# Mutations in a minibinder directed at YuxK

A glutamate was the lone acidic residue in an otherwise largely hydrophobic and basic site on the target, the DCC family thiol-disulfide oxidoreductase YuxK from Alphaproteobacteria. Variants of a 70-residue helical minibinder were compared at this site. All structures and binding effects described here were computed, and none was measured experimentally.

Target sequence: MISVYYDGKCGLCSKEINFFKRRTPKHPILWHDIANDPAQLEGTGVSQAEALMFMHVRDAEGVMRTEVDAFIALWRQFSGWSLLSWFVSLPGIYQLAGVLYRMFAKVRFNRYPHCQASLDEA

Starting binder sequence: GLKEEEERIIKIAEEAGEKGDKIALITLLFQVFTGAHLYSALTAGTVPEEERERIFEAAMRIMDRIVQLD

Folding the sequences together gives this model.
């Protein structure tokens, strides 16, 4: 059982997630739109602001992954995409992907009012 | 346009797949993924959201094709 926590109010984020929803994963995936239903984070230790800033994935071992690690965990569930997870895990590539993802996440978080509003709830 | 560029990139991927060049395929997959996200970040506020989403969807289709060629 894999749990994916994502921002369903972010148009680009939603397009990416919907793409994977149409595919058959290796393990069943529970998709949690925490922008519209933050209660799904209860018991996880992850705030809504954190889950809006960075995607979070609880892998099959129960380990919460975030940022690039969350994408790596997600890609491993889909045939063909697991090669990307392997490639991004390589030294150098992993660090580069982390910088690029953090930049994208920061721009996205600052652009959407619902992301900024989540900070008020903290 | 966008569909023409999508088709060009897919043709490059298909040629790499015919040669069995797995490094080219993986490299192209990473380039399309990172390029799409970088484009989206850099065009925030200057390009309409619907167009940015269409480009992102085209990138996702390209990546899906690439993973099928492995």
């Amino acid at each position: 059982m894999i749990s994916v926590y994502y921002d369903g109010k972010c148009g680009l984020c939603s397009k990416e997630i919907n793409f994977f929803k149409r595919r058959t994963p290796k393990h069943p995936i529970l998709w949690h739109d925490i922008a519209n239903d933050p209660a799904q984070l209860e018991g996880t230790g992850v705030s809504q602001a954190e889950a809006l800033m960075f995607m979070h994935v609880r892998d099959a071992e129960g380990v919460m992954r975030t940022e690039v690690d969350a994408f790596i965990a997600l890609w491993r569930q889909f045939s063909g995409w697991s090669l990307l997870s392997w490639f991004v895990s390589l030294p150098g590539i992993y660090q580069l992907a982390g910088v690029l993802y953090r930049m994208f996440a920061k721009v996205r978080f600052n652009r959407y009012p619902h992301c900024q509003a989540s900070l008020d709830e903290a | 346009g966008l569909k023409e560029e999508e088709e060009r990139i897919i043709k490059i991927a298909e040629e790499a797949g015919e040669k069995g060049d797995k490094i080219a395929l993986i490299t192209l997959l990473f380039q399309v993924f990172t390029g799409a996200h970088l484009y989206s970040a850099l065009t925030a506020g200057t390009v309409p959201e619907e167009e940015r989403e269409r480009i992102f969807e085209a990138a996702m289709r390209i990546m899906d094709r690439i993973v099928q060629l492995d």

Each design was made from, and compared with, the best sequence so far, termed the working design. Mutations always refer to the binder.

## H37S

Binder H37, in helix 2, grazed target E16 and F104. Its replacement by serine was predicted to be deleterious. No reliable complex emerged, although the loss of bulk suggested that the ring filled useful space. The starting sequence remained the working design.

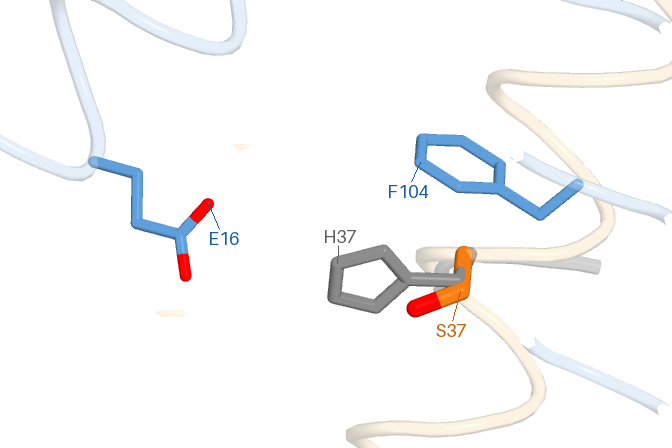
H37S is shown with the old side chain in gray, the new one in orange, and target E16 and F104 in blue. Throughout, dashed lines are the polar contacts of just the one model drawn; the text counts only contacts that most of the models share.

## E49D

In helix 3, binder E49 lightly touched target L12 and Y112. Shortening it to aspartate was predicted to be neutral, and the mutation was not kept. D49 made no persistent contact, implying that the original contacts contributed little.

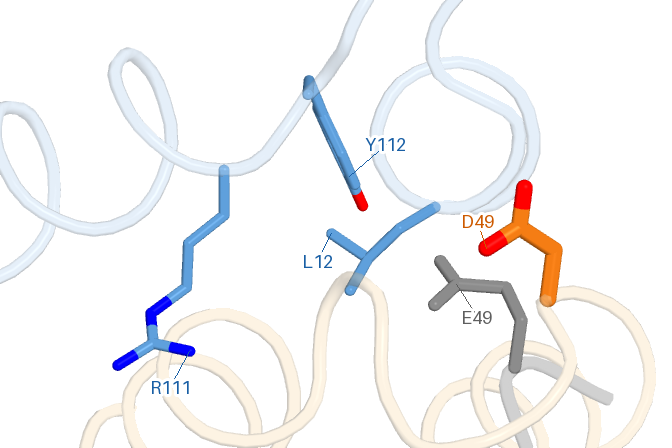
E49D is shown with target L12, R111 and Y112.

## E49I, E53L and M63I

These helix 3 mutations replaced the peripheral E49, along with E53, which lay against target L12 and K15, and M63, which met target W81. The set was predicted to be harmful and was dropped. The binder could not be placed with confidence. Removing negative charge near target K15 may have contributed, but no mutation was isolated.

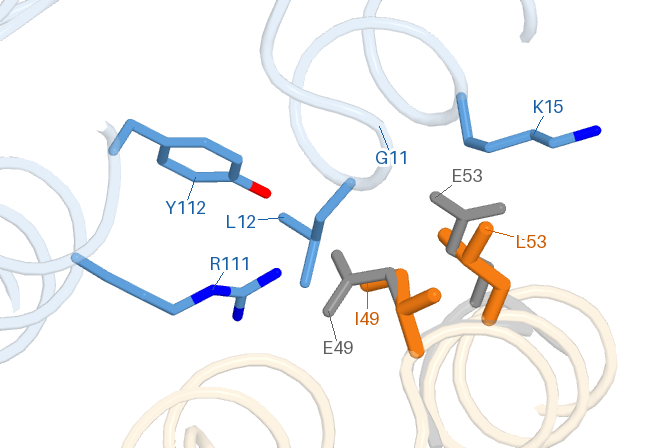
E53L and E49I are shown with target G11, L12, K15, R111 and Y112.

## F56R, E57Y and M63W

Along binder helix 3, F56 contacted target L12 and E16, E57 formed a salt bridge with target K15, and M63 touched target W81. Predicted to be strongly deleterious, the combination was discarded. Its binding geometry was uncertain. One possible cost was the exchange of a hydrophobic ring for a charged group beside target L12.

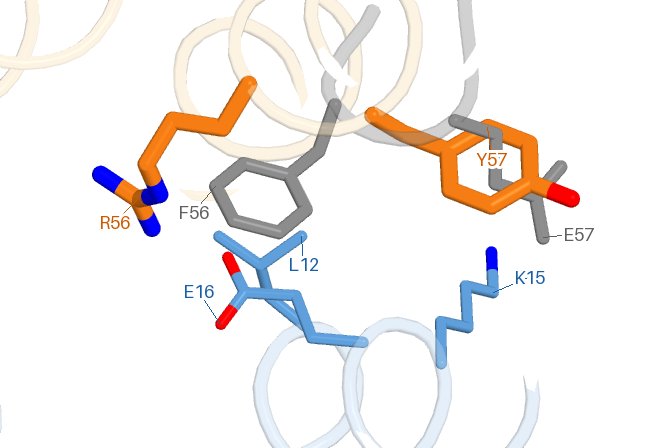
F56R and E57Y are shown with target L12, K15 and E16.

## L38W

Binder L38, in helix 2, had no consistent target partner. Tryptophan here was predicted to be harmless, without improving on the working design. It reached target L100, M103 and F104, so extra hydrophobic contact was apparently insufficient for a gain. Leucine stayed.

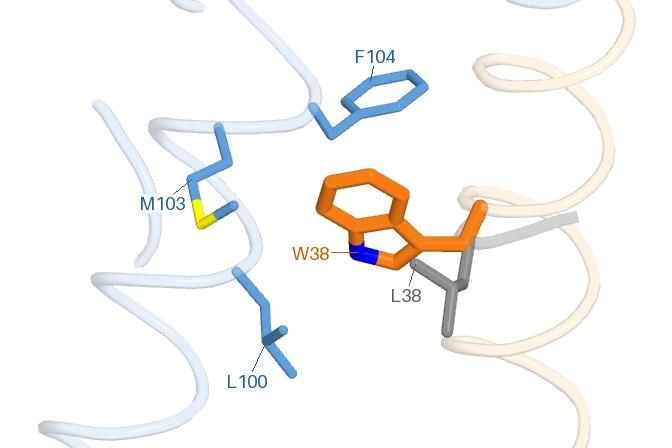
L38W is shown with target L100, M103 and F104.

## H37Y, R52Y and D64Y

Tyrosines replaced binder H37, near target E16 and F104, and the helix 3 residues R52 and D64. R52 had skimmed target L12, while D64 had touched target F19 and paired with target R23. The predicted effect was severely harmful, and the set was rejected. With no dependable model of the complex, the removed salt bridge and crowding by the rings were only candidate causes.

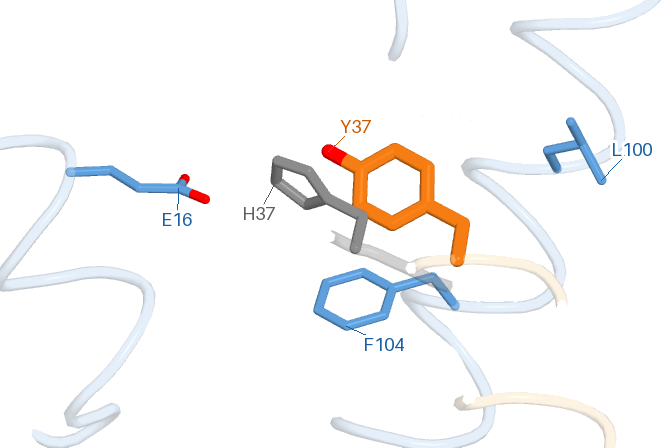
H37Y is shown with target E16, L100 and F104.

## S40W

The small S40 of binder helix 2 made marginal contact with target L12. Enlarging it to tryptophan was predicted to be neutral. W40 rested on target L12 and F104, but binder A41 lost its contact with F104, perhaps offsetting the gain. Serine was retained.

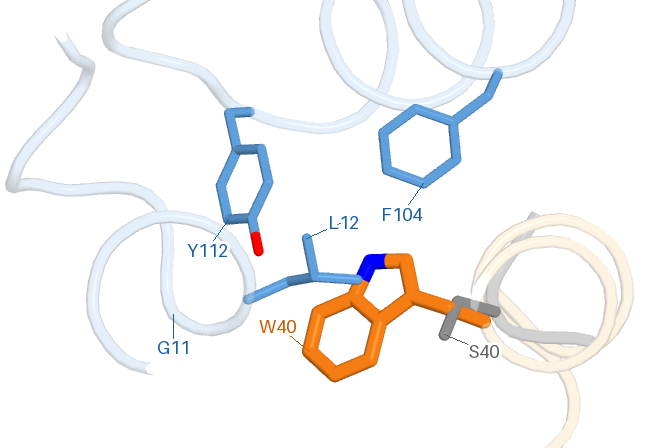
S40W is shown with target G11, L12, F104 and Y112.

## E57D

Binder E57 both lay alongside target K15 and paired with its charge. The shorter aspartate was predicted to be harmless but was not adopted. It preserved the salt bridge without the packing, suggesting that the full length of glutamate was dispensable.

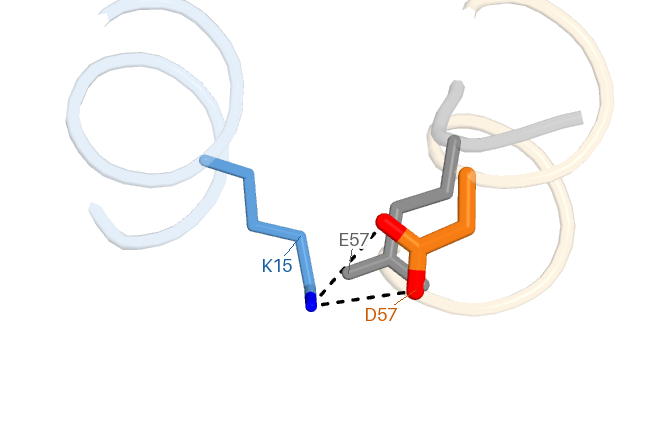
E57D is shown with target K15.

## F30L, L38V and F56K

In binder helix 2, F30 covered target L84, F87 and V88, while L38 lacked a steady partner. In helix 3, F56 met target L12 and E16. Together the mutations were predicted to be deleterious and were set aside. No trustworthy arrangement was obtained. Losing both aromatic rings plausibly weakened hydrophobic packing, though individual effects could not be separated.

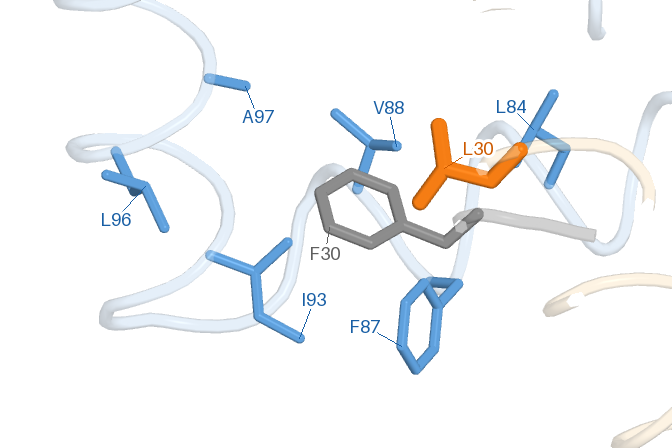
F30L is shown with target residues including L84, F87 and V88.

## A41V, E57K and D70E

Binder A41, in helix 2, touched target F104 and V107, E57 paired with target K15, and the terminal loop residue D70 met target L83. This design was predicted to be neutral and was not carried forward. V41 contacted target M103 and F104, K57 touched target K15 without a salt bridge, and E70 stayed on target L83. Binder A44 lost contact with target R111. The salt bridge from position 57 thus seemed nonessential, unless the other mutations compensated.

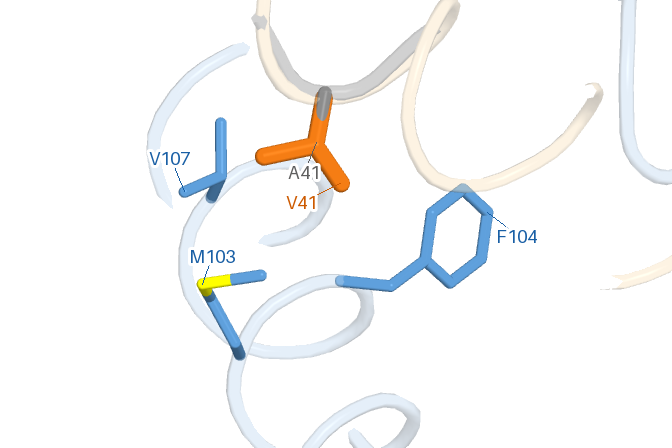
A41V is shown with target M103, F104 and V107.

## L29F

Binder L29, in helix 2, sat against target L84. Phenylalanine was predicted to be harmful, leaving the working design unchanged. The complex was poorly defined, possibly because a rigid ring did not fit the space that leucine occupied.

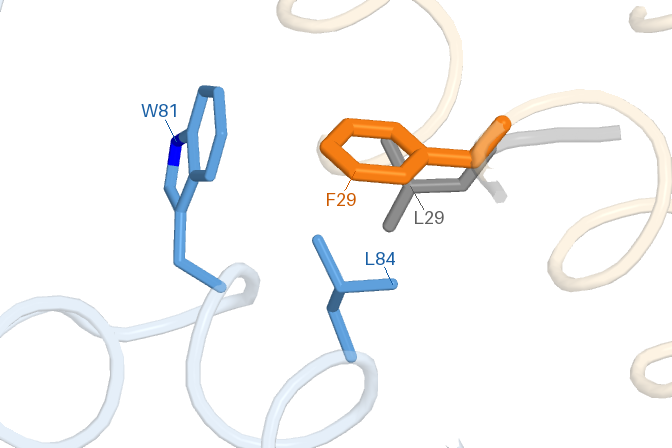
L29F is shown with target W81 and L84.

## I26V

Binder I26, in helix 2, contacted target L83 and F87. Trimming it to valine was predicted to be beneficial, and this became the working design. V26 kept those partners and added target L84, while binder I23 reached target W86. The smaller side chain may have let the helix settle differently against this hydrophobic patch.

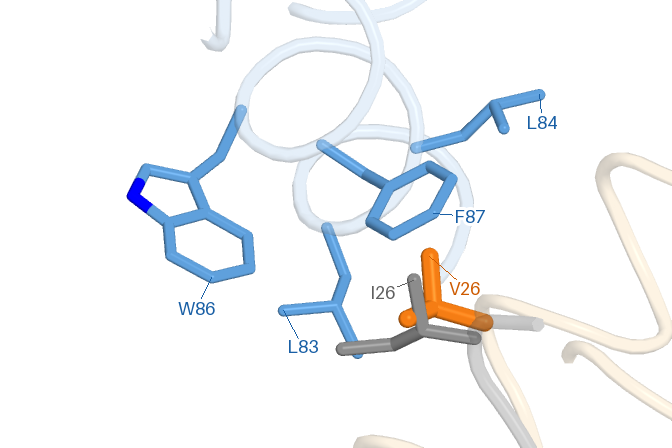
I26V is shown with target L83, L84, W86 and F87.

## F33H

In the working design, F33 of helix 2 lay against target E16, F71 and W75. Histidine was predicted to be strongly beneficial and was carried forward with V26. H33 packed against target F71, W75 and Y101 and formed hydrogen bonds with E16 and Y101. Binder F30 and T34 also gained contact with target Y101, and binder A36 with target L12. Histidine probably suited this pocket because it retained a flat ring while satisfying polar groups that phenylalanine could not.

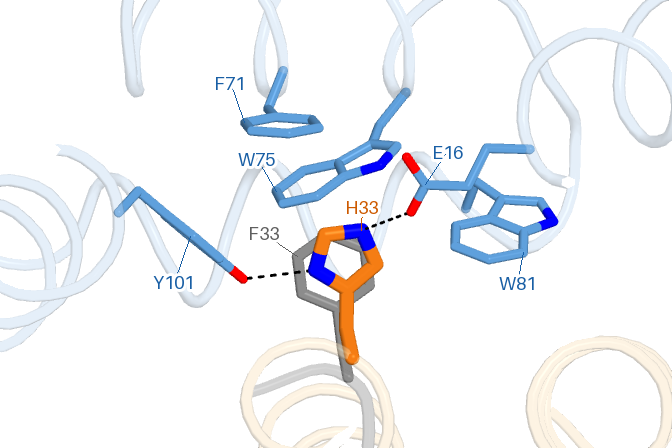
F33H is shown with target E16, F71, W75, W81 and Y101.

## V26L

Binder V26 touched target L83, L84 and F87. A change to leucine was predicted to be neutral, so valine remained. L26 met target L83, W86 and F87, while binder F30 exchanged target L84 for I93. The packing appeared to be redistributed without net benefit.

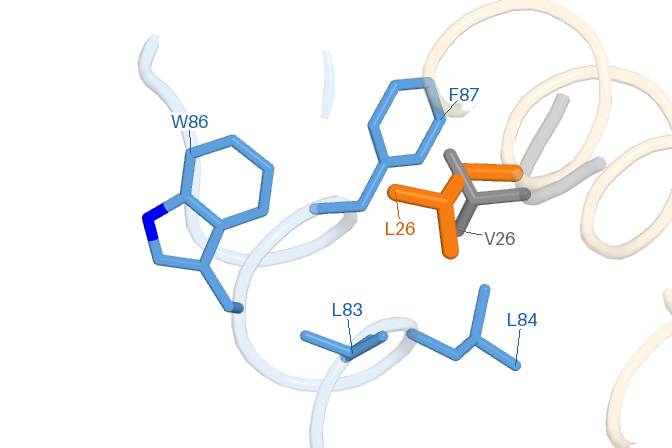
V26L is shown with target L83, L84, W86 and F87.

## V26F, L29W and S40F

Large aromatics replaced three residues of binder helix 2: V26 on target L83, L84 and F87, L29 on target W81 and L84, and S40 on target L12. The design was predicted to be highly deleterious and was abandoned. It yielded no credible binding mode. Overcrowding was a reasonable inference, consistent with L29F, although position 40 had earlier tolerated tryptophan.

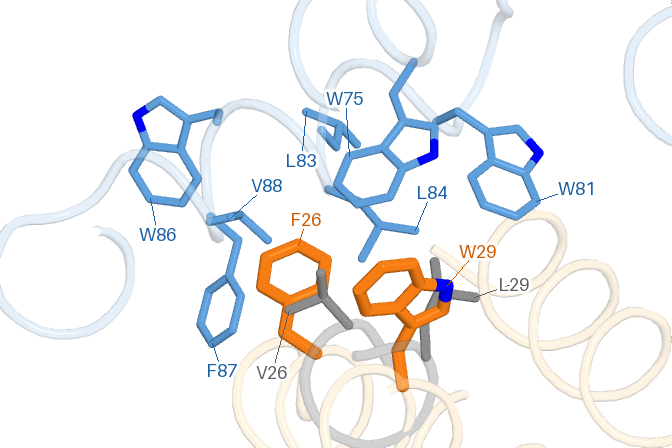
V26F and L29W are shown with target residues including W81, L83, L84 and F87.

## E57L

Binder E57 still packed against target K15 and formed a salt bridge with it. Leucine was predicted to be harmful and was not kept. L57 retained only the packing. Because the earlier design containing E57K had tolerated losing the bridge, this position may simply have preferred a charged, water-compatible side chain, although the backgrounds differed.

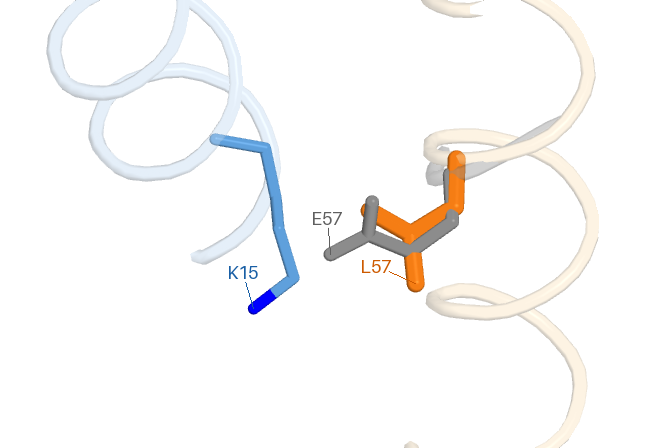
E57L is shown with target K15.

## V26L, M60F and D70L

Binder V26 contacted target L83, L84 and F87, M60 in helix 3 touched target E16 and F19, and D70 met target L83. The combination was predicted to be helpful and became the working design. L26 added target W86, F60 added target K15, and L70 remained on target L83. Binder F30 lost target L84, and binder H37 lost a hydrogen bond to target E16. Since V26L alone had been neutral, the gain probably involved the broader ring at position 60, the nonpolar residue at 70, or an interplay among the mutations.

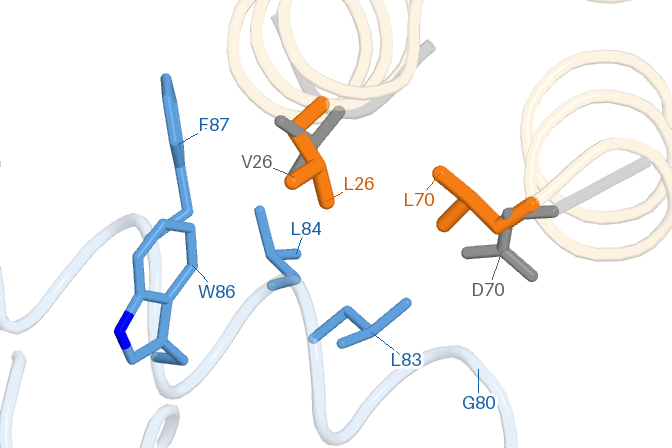
V26L and D70L are shown with target G80, L83, L84, W86 and F87.

## The design carrying I26L, F33H, M60F and D70L

The last working design was the best overall. Relative to the start, its mutations were together predicted to be strongly beneficial, and its interface was modelled with confidence.

Final binder sequence: GLKEEEERIIKIAEEAGEKGDKIALLTLLFQVHTGAHLYSALTAGTVPEEERERIFEAAFRIMDRIVQLL

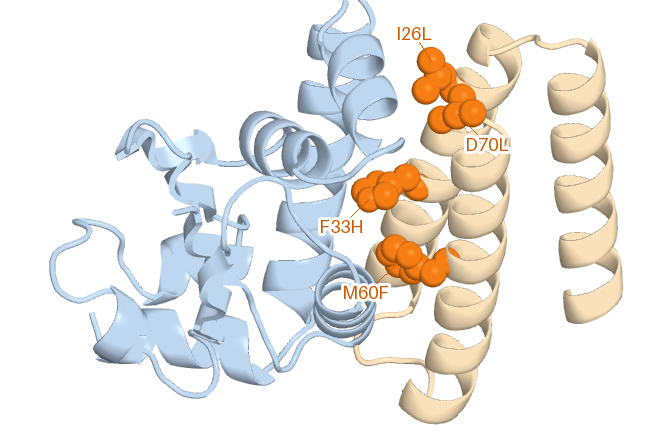
The final complex is shown with the target in pale blue, the binder in pale orange, and side chains that differ from the start as orange spheres.

## What the predictions favored

The clearest preference was for histidine at binder position 33, lying against target F71 and W75 and hydrogen bonding to target E16 and Y101. Elsewhere on helix 2, the predictions favored valine or leucine at 26, leucine at 29 and histidine at 37. Positions 26 and 29, with binder F30, covered the hydrophobic target patch between W81 and V88.

On helix 3, the best design placed phenylalanines at 56 and 60 against the target helix bearing L12, K15 and F19, and acidic residues at 53, 57 and 64 opposite target K15 and R23. Nonpolar residues at 63, 67 and 70 covered target W81 and L83. Except at 57, support for these choices came only from modelled contacts or combined mutations.

The predictions disfavored serine at 37, phenylalanine at 29, leucine at 57, and combinations that put a positive charge at 56 or introduced several large aromatics together. Tryptophan at 38 or 40 added contact with no predicted gain in binding.